# Side-chain replacements in a minibinder against a Biomphalaria protein

The target is a ubiquitin-like domain-containing protein from Biomphalaria.

Target sequence: MTQEKEVMDDYDSASNYHEVPGYVPVELILQHSQNGTYSIVRVEFPLTTKVSILKQDMEKRLKIPPERQEWFYKGVVMQPYDTMLHRRVKVDDKIVVKEITATGH

Starting binder: GLTLKEVEREIRRILEEFKGIPGPRVEIIRRRKEVELIIRYRDPEYNTRVIWTYFFPLPPSEQLQ

Here is the predicted structure of the unmutated complex.
């Protein structure tokens, strides 16, 4: 005898969420324009960690020192004190990472 | 574009960077106009999923139809 079944949907207490709490997945786009090669890395960033720290964390993967990384969200440079939360970065939004080179671009 | 030989060399160089990561999943896909290298792993410090995708455009001589 089946006693009680869950009524249709018990997700109401956590509705609208399937992301990891406190993190946002983003796509970092690193362009290698000289030979047409580029890379995209999808990574989950903590929402409240400063971009300056995220650049340090990404140094090993990008092989670019933090001081030579420029991060752009929606075409606007991200400041060292910015966070994903402050800039309202959404799931799977793109952040373009440019390396500061001898040409200054 | 890079020749296939140059792409192979770059893939080996890139994969060397991931030697310290336990159990990465690596996939190499030859498309008609490009090669894709996909590396999936879990970052041990943040316990988060990371997916790297590298795109290598091929010159016309190495593209098929």
């Amino acid at each position: 005898m089946t006693q009680e079944k869950e009524v249709m949907d018990d997700y109401d207490s956590a509705s609208n969420y399937h992301e990891v709490p406190g993190y946002v997945p983003v796509e970092l786009i690193l362009q290698h324009s000289q030979n047409g090669t580029y890379s995209i890395v999808r990574v989950e960033f903590p929402l409240t960690t400063k971009v300056s720290i995220l650049k340090q964390d990404m140094e090993k993967r990008l092989k670019i020192p933090p001081e030579r990384q420029e991060w752009f969200y929606k075409g606007v440079v991200m400041q060292p004190y910015d966070t994903m939360l402050h800039r309202r970065v959404k799931v799977d939004d793109k952040i373009v990472v440019k390396e500061i080179t001898a040409t200054g671009h | 574009g890079l020749t296939l030989k140059e792409v192979e060399r770059e893939i080996r160089r890139i994969l060397e960077e991931f030697k310290g990561i336990p159990g990465p999943r690596v996939e190499i896909i030859r498309r008609r106009k490009e090669v894709e290298l996909i590396i999936r792993y879990r970052d041990p410090e943040y316990n988060t999923r990371v997916i790297w995708t590298y795109f290598f455009p091929l010159p016309p001589s190495e593209q098929l139809q």

All structures and binding outcomes here are computed, and none is measured.

1. The first variant combines E17->Q and I51->D. Binder E17, in the first helix, grazes target R61 and K63, while I51, in the third strand, forms a backbone hydrogen bond with target R42. In the model, the pair appears to have no effect on binding, and neither replacement is kept. Q17 still grazes target K63, but D51 loses the backbone bond, and binder Y46 loses its hydrogen bond to target D57. These losses do not explain the level result.

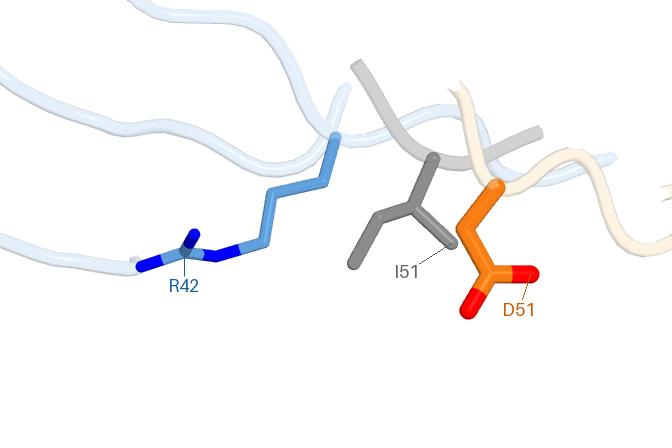
Binder I51->D beside target R42, with the old side chain in gray, the new one in orange and the target in blue. Here and below, any dashes link polar atoms that lie close in one sampled model; only those that persist from model to model count as bonds in the text.

2. This variant makes Y41->D in the second strand and F56->W in the third. Binder Y41 lightly touches target R61, and F56 rests against target T37. Predicted binding drops, and both replacements are discarded. The model cannot place the binder reliably, so the loss of one ring cannot be separated from the enlargement of the other.

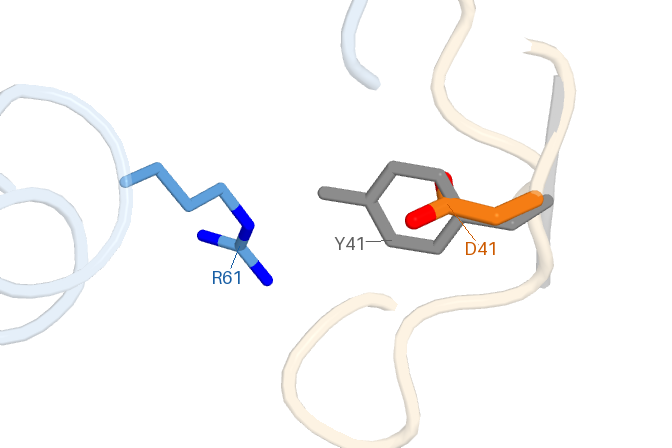
Binder Y41->D near target R61, with the variant superimposed on the earlier design's pose.

3. Y54->K changes a third-strand residue that lies against target S39. The variant is predicted to be less able to bind, so Y54 stays. No dependable binding position emerges. One possible reason is that a flexible, charged lysine covers this surface less well than a flat ring.

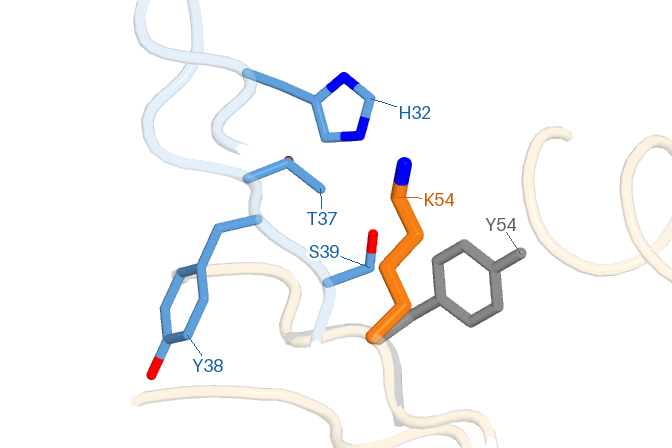
Binder Y54->K, overlaid on the earlier design's pose, with target H32, T37, Y38 and S39.

4. W52->H alters a third-strand residue in contact with target S39, V41, R61 and L62. The replacement appears to improve modelled binding greatly, and this variant becomes the best design so far. H52 keeps the contact with target V41 and hydrogen-bonds to target S39. Binder Y41 now settles against target R61, and binder Y46 against target Y23 and F45. The smaller, more polar ring probably lets the surrounding surfaces fit more closely.

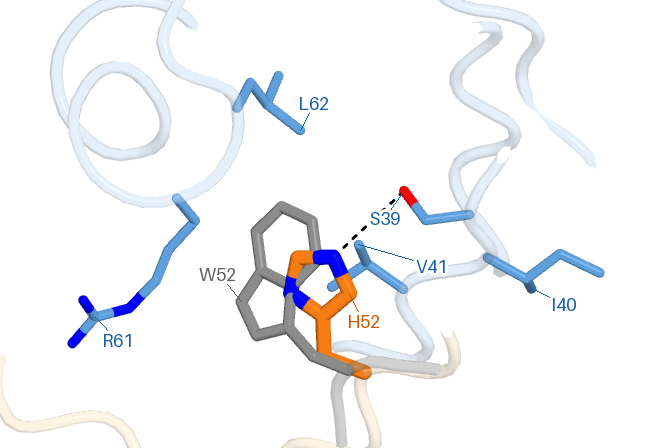
Binder W52->H among target S39, I40, V41, R61 and L62.

5. Y46->R is paired with I51->E. Binder Y46, in a loop, touches target Y23, F45 and P46 and hydrogen-bonds to target D57; I51 bonds to the backbone of target R42. Predicted binding falls, and the variant is set aside. E51 preserves the backbone bond, while R46 forms a salt bridge with target D57 but gives up the tyrosine's packing. Losing that broad contact may outweigh the charge pair, although neither replacement is tested alone.

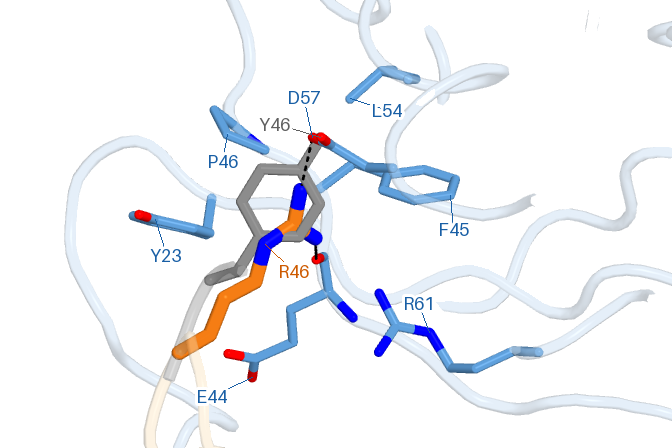
Binder Y46->R with target Y23, E44, F45, P46, L54, D57 and R61.

6. V50->L lengthens a third-strand side chain that only brushes target V41, R42 and V43. The binder is predicted to be far less able to bind, and valine is retained. L50 reaches target R61, while binder Y41 loses its hold on that arginine and binder E17 loses its salt bridge to target K63. New salt bridges elsewhere do not compensate. Leucine may disturb the arrangement around target R61, and it is also less suited to a strand than the beta-branched valine.

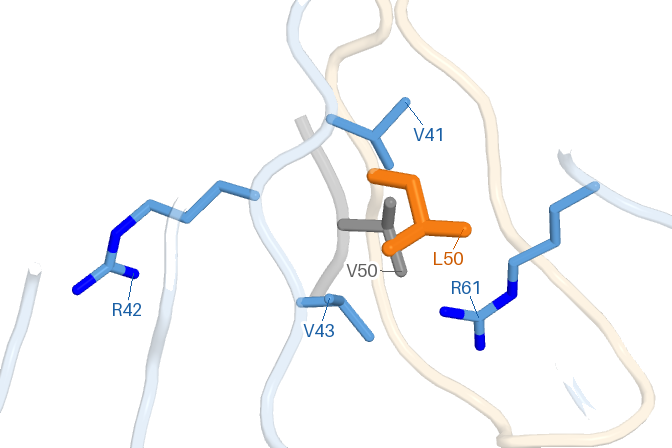
Binder V50->L facing target V41, R42, V43 and R61.

7. I21->V shortens a binder loop residue that leans on target R61. The replacement appears to leave predicted binding unchanged and is not adopted. V21 has no lasting contact with the target, and binder D43 gains a salt bridge to target R61. The isoleucine contact seems to be dispensable.

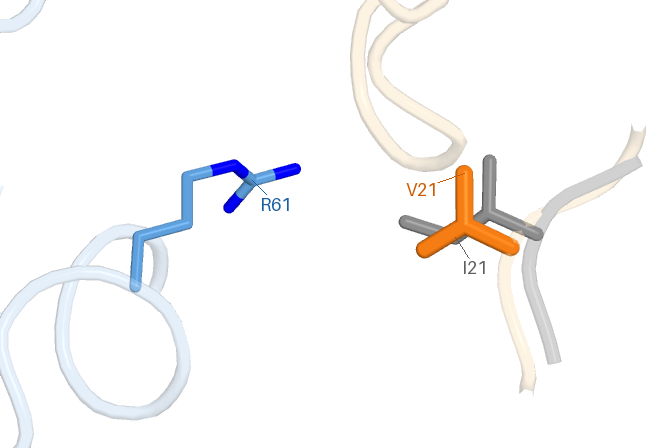
Binder I21->V next to target R61.

8. This variant joins E45->K with I51->E. Binder E45, in a loop, sits against target D57, bringing like charges together, and I51 makes the backbone bond to target R42. Predicted binding rises, and both replacements enter the best design so far. K45 forms a salt bridge with target D57, and E51 keeps the backbone bond. Binder R40, R42 and N47 also gain contacts with Y11, A14 and S15, respectively, near the target's N-terminus. Turning repulsion into attraction is a plausible cause, but the gain belongs to the pair.

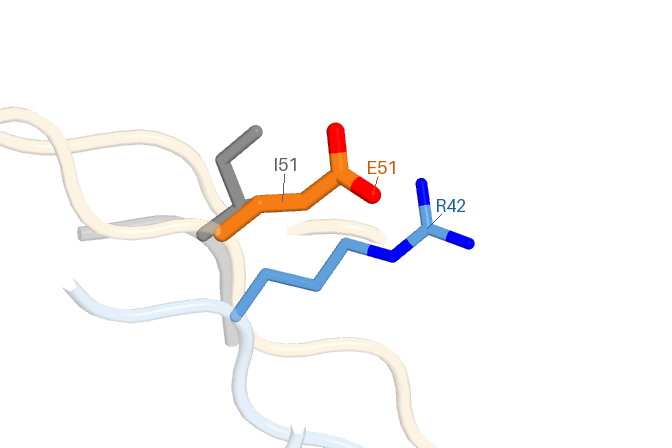
Binder I51->E beside target R42.

9. E51->A and T53->D change third-strand residues whose backbones bond to target R42 and I40, respectively. The variant is expected to be much less able to bind and is dropped. Both backbone bonds survive, and D53 adds a salt bridge to target R42, but the contacts with target Y11, A14 and S15 disappear. Alanine and aspartate both favor strands less than the residues they replace, which may cost more than the salt bridge returns.

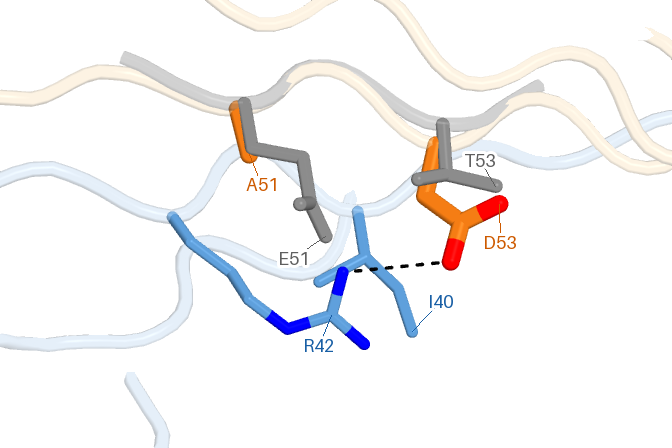
Binder T53->D and E51->A opposite target I40 and R42.

10. V50->W is combined with E51->Y. Binder V50 lightly contacts target Y11, V41, R42 and V43, and E51 pairs with the backbone of target R42. Together the replacements appear to impair modelled binding severely, and neither is kept. The model finds no trustworthy placement for the binder. Crowding at position 50 would agree with the leucine result, though the tyrosine may contribute.

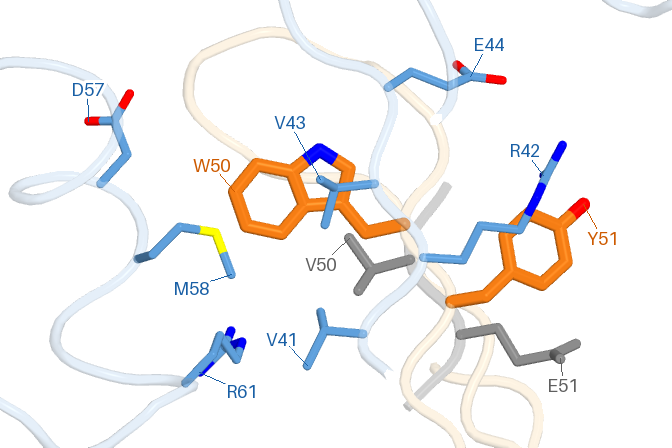
Binder V50->W and E51->Y with target V41, R42, V43, E44, D57, M58 and R61.

11. The replacements here are E17->N and T53->I. Binder E17 forms a salt bridge with target K63, and T53 bonds to the backbone of target I40. Computed binding rises, making this the best design so far. N17 still touches target K63 without the charge pair, and I53 keeps the backbone bond. Binder E51 gains a salt bridge to target R42, while binder H52 loses its hydrogen bond to target S39. Isoleucine, branched and nonpolar, may suit the strand beside target I40, but its effect is not isolated.

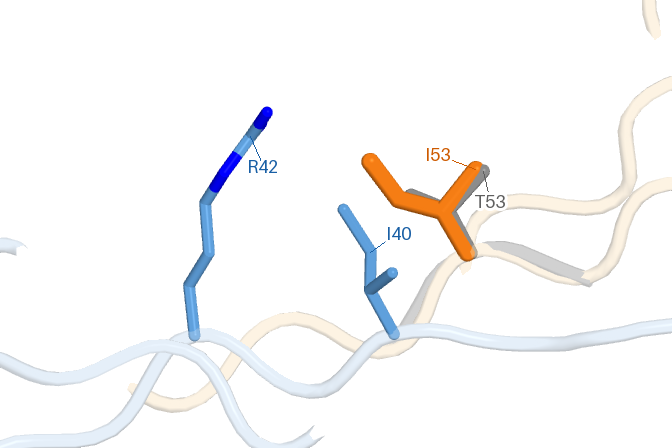
Binder T53->I opposite target I40 and R42.

12. V50->A and E51->D shorten adjacent side chains. Binder V50 now rests on target V43, and E51 holds target R42 through both its backbone and a salt bridge. The variant is predicted to be far less able to bind and is discarded. A50 no longer reaches target V43, and D51 keeps the backbone bond but not the salt bridge. Either loss could matter, and both new residues are less favorable in a strand.

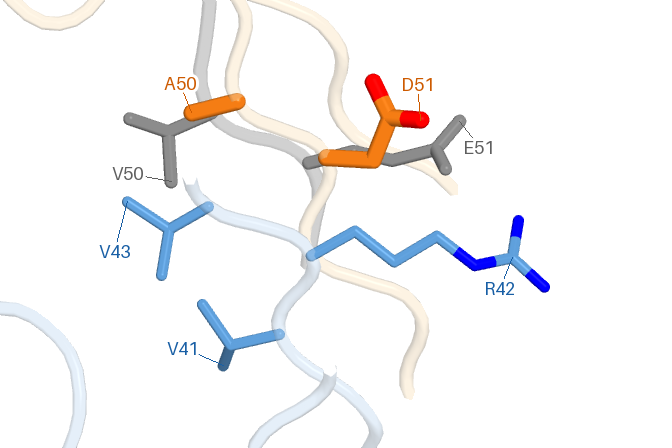
Binder E51->D and V50->A with target V41, R42 and V43.

13. F55->L changes a third-strand residue that bonds to the backbone of target Y38 and lays its ring against target Y38 and I40. The replacement appears to weaken predicted binding sharply, so F55 stays. L55 retains its contacts with target Y38 but loses target I40, and more distant hydrogen bonds to target D12 and S15 also vanish. Leucine is probably too small to span the patch that the ring covers.

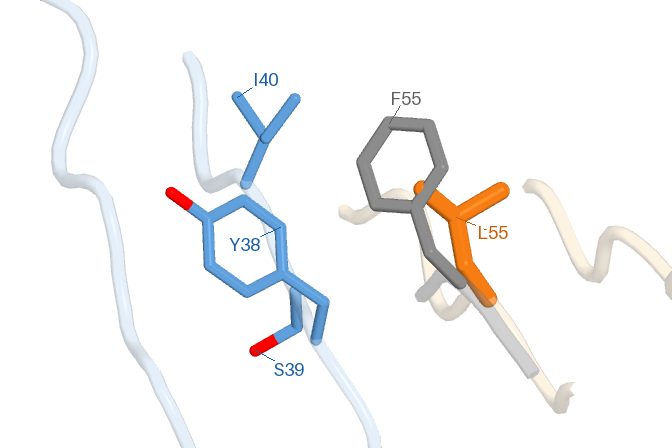
Binder F55->L against target Y38, S39 and I40.

14. I21->V is paired with R40->K. Binder I21 touches target R61, and binder R40, in the second strand, lies against target Y11. Predicted binding stays level, and the best design so far is unchanged. V21 again loses contact, while K40 still meets target Y11. Lysine is also long and positively charged, so it can apparently stand in for arginine here.

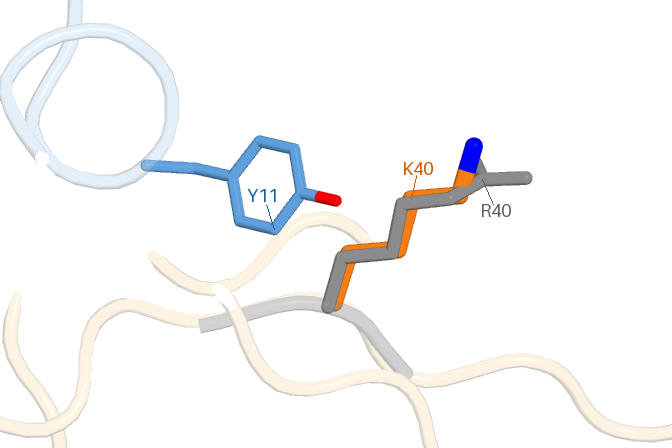
Binder R40->K beside target Y11.

15. This variant combines E51->A and F55->Y. Binder E51 makes a backbone bond and a salt bridge with target R42, and F55 covers target Y38 and I40. The binder is expected to be much less able to bind, and both replacements are rejected. Y55 reproduces the phenylalanine contacts, whereas A51 keeps only the backbone bond. Binder R25 also loses salt bridges to target D9 and D12. Alanine at 51 is a reasonable suspect, having featured in an earlier large decline, but the added hydroxyl at 55 cannot be ruled out.

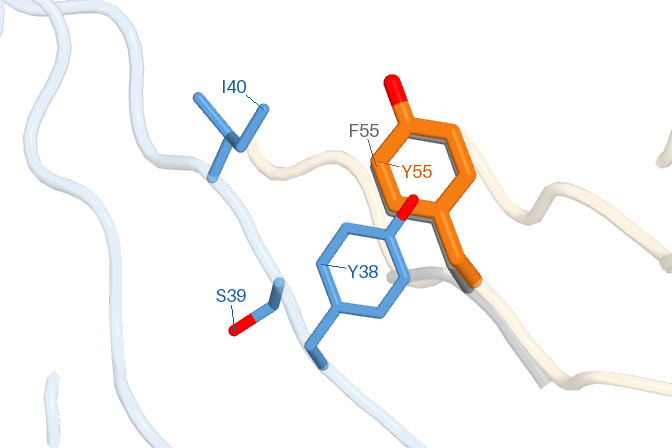
Binder F55->Y against target Y38, S39 and I40.

16. G20->D adds a side chain at a binder loop position with no lasting target contact. The replacement appears to improve modelled binding and is carried forward. D20 forms salt bridges with target K60 and R61, and binder N17 gains packing and a backbone hydrogen bond with target R61. The acid probably complements this positive patch on the target helix. Contacts with target D9, Y11 and D12 are lost despite the gain, which suggests that they are not essential.

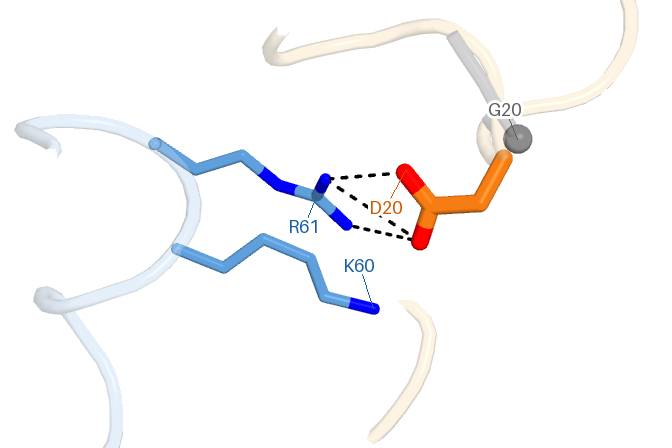
Binder G20->D with target K60 and R61.

The best design overall carries E17->N, G20->D, E45->K, I51->E, W52->H and T53->I. Its interface is modelled with confidence, and it is predicted to bind far better than the starting binder.

Final binder: GLTLKEVEREIRRILENFKDIPGPRVEIIRRRKEVELIIRYRDPKYNTRVEHIYFFPLPPSEQLQ

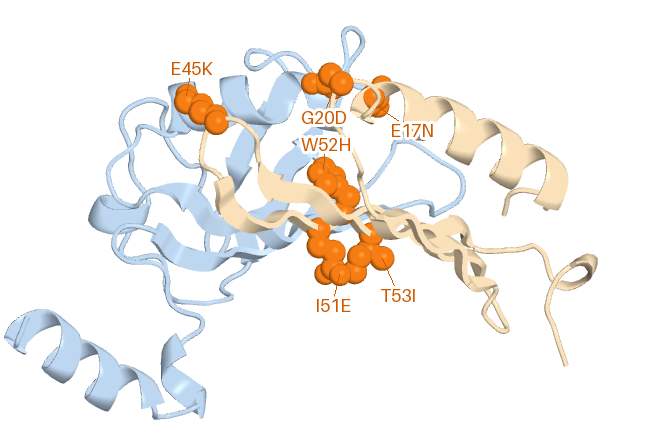
The final complex, with the target in pale blue, the binder in pale orange and the side chains that differ from the start as orange spheres.

The predictions favor a binder that pairs its third strand with the target's, through backbone bonds from binder positions 51, 53 and 55 to target R42, I40 and Y38. Along this strand they favor a compact, branched valine at 50 against target V43, histidine in place of tryptophan at 52, tyrosine at 54 over target S39, and phenylalanine at 55 across target Y38 and I40. Glutamate at 51 and isoleucine at 53 suit target R42 and I40, though each arrives with another replacement.

Beside the strand, the favored design matches the charges on the target helix, with an acid at binder position 20 for target K60 and R61 and a base at 45 for target D57. It also keeps binder Y46 against target Y23, P46 and D57. Binder positions 21 and 40 tolerate conservative changes.

The predictions disfavor leucine at 50 or 55 and lysine at 54. On the evidence of paired replacements, they also advise against alanine or tryptophan at 50, alanine at 51, and accepting a salt bridge at the cost of a well-seated ring or a strand-favoring residue.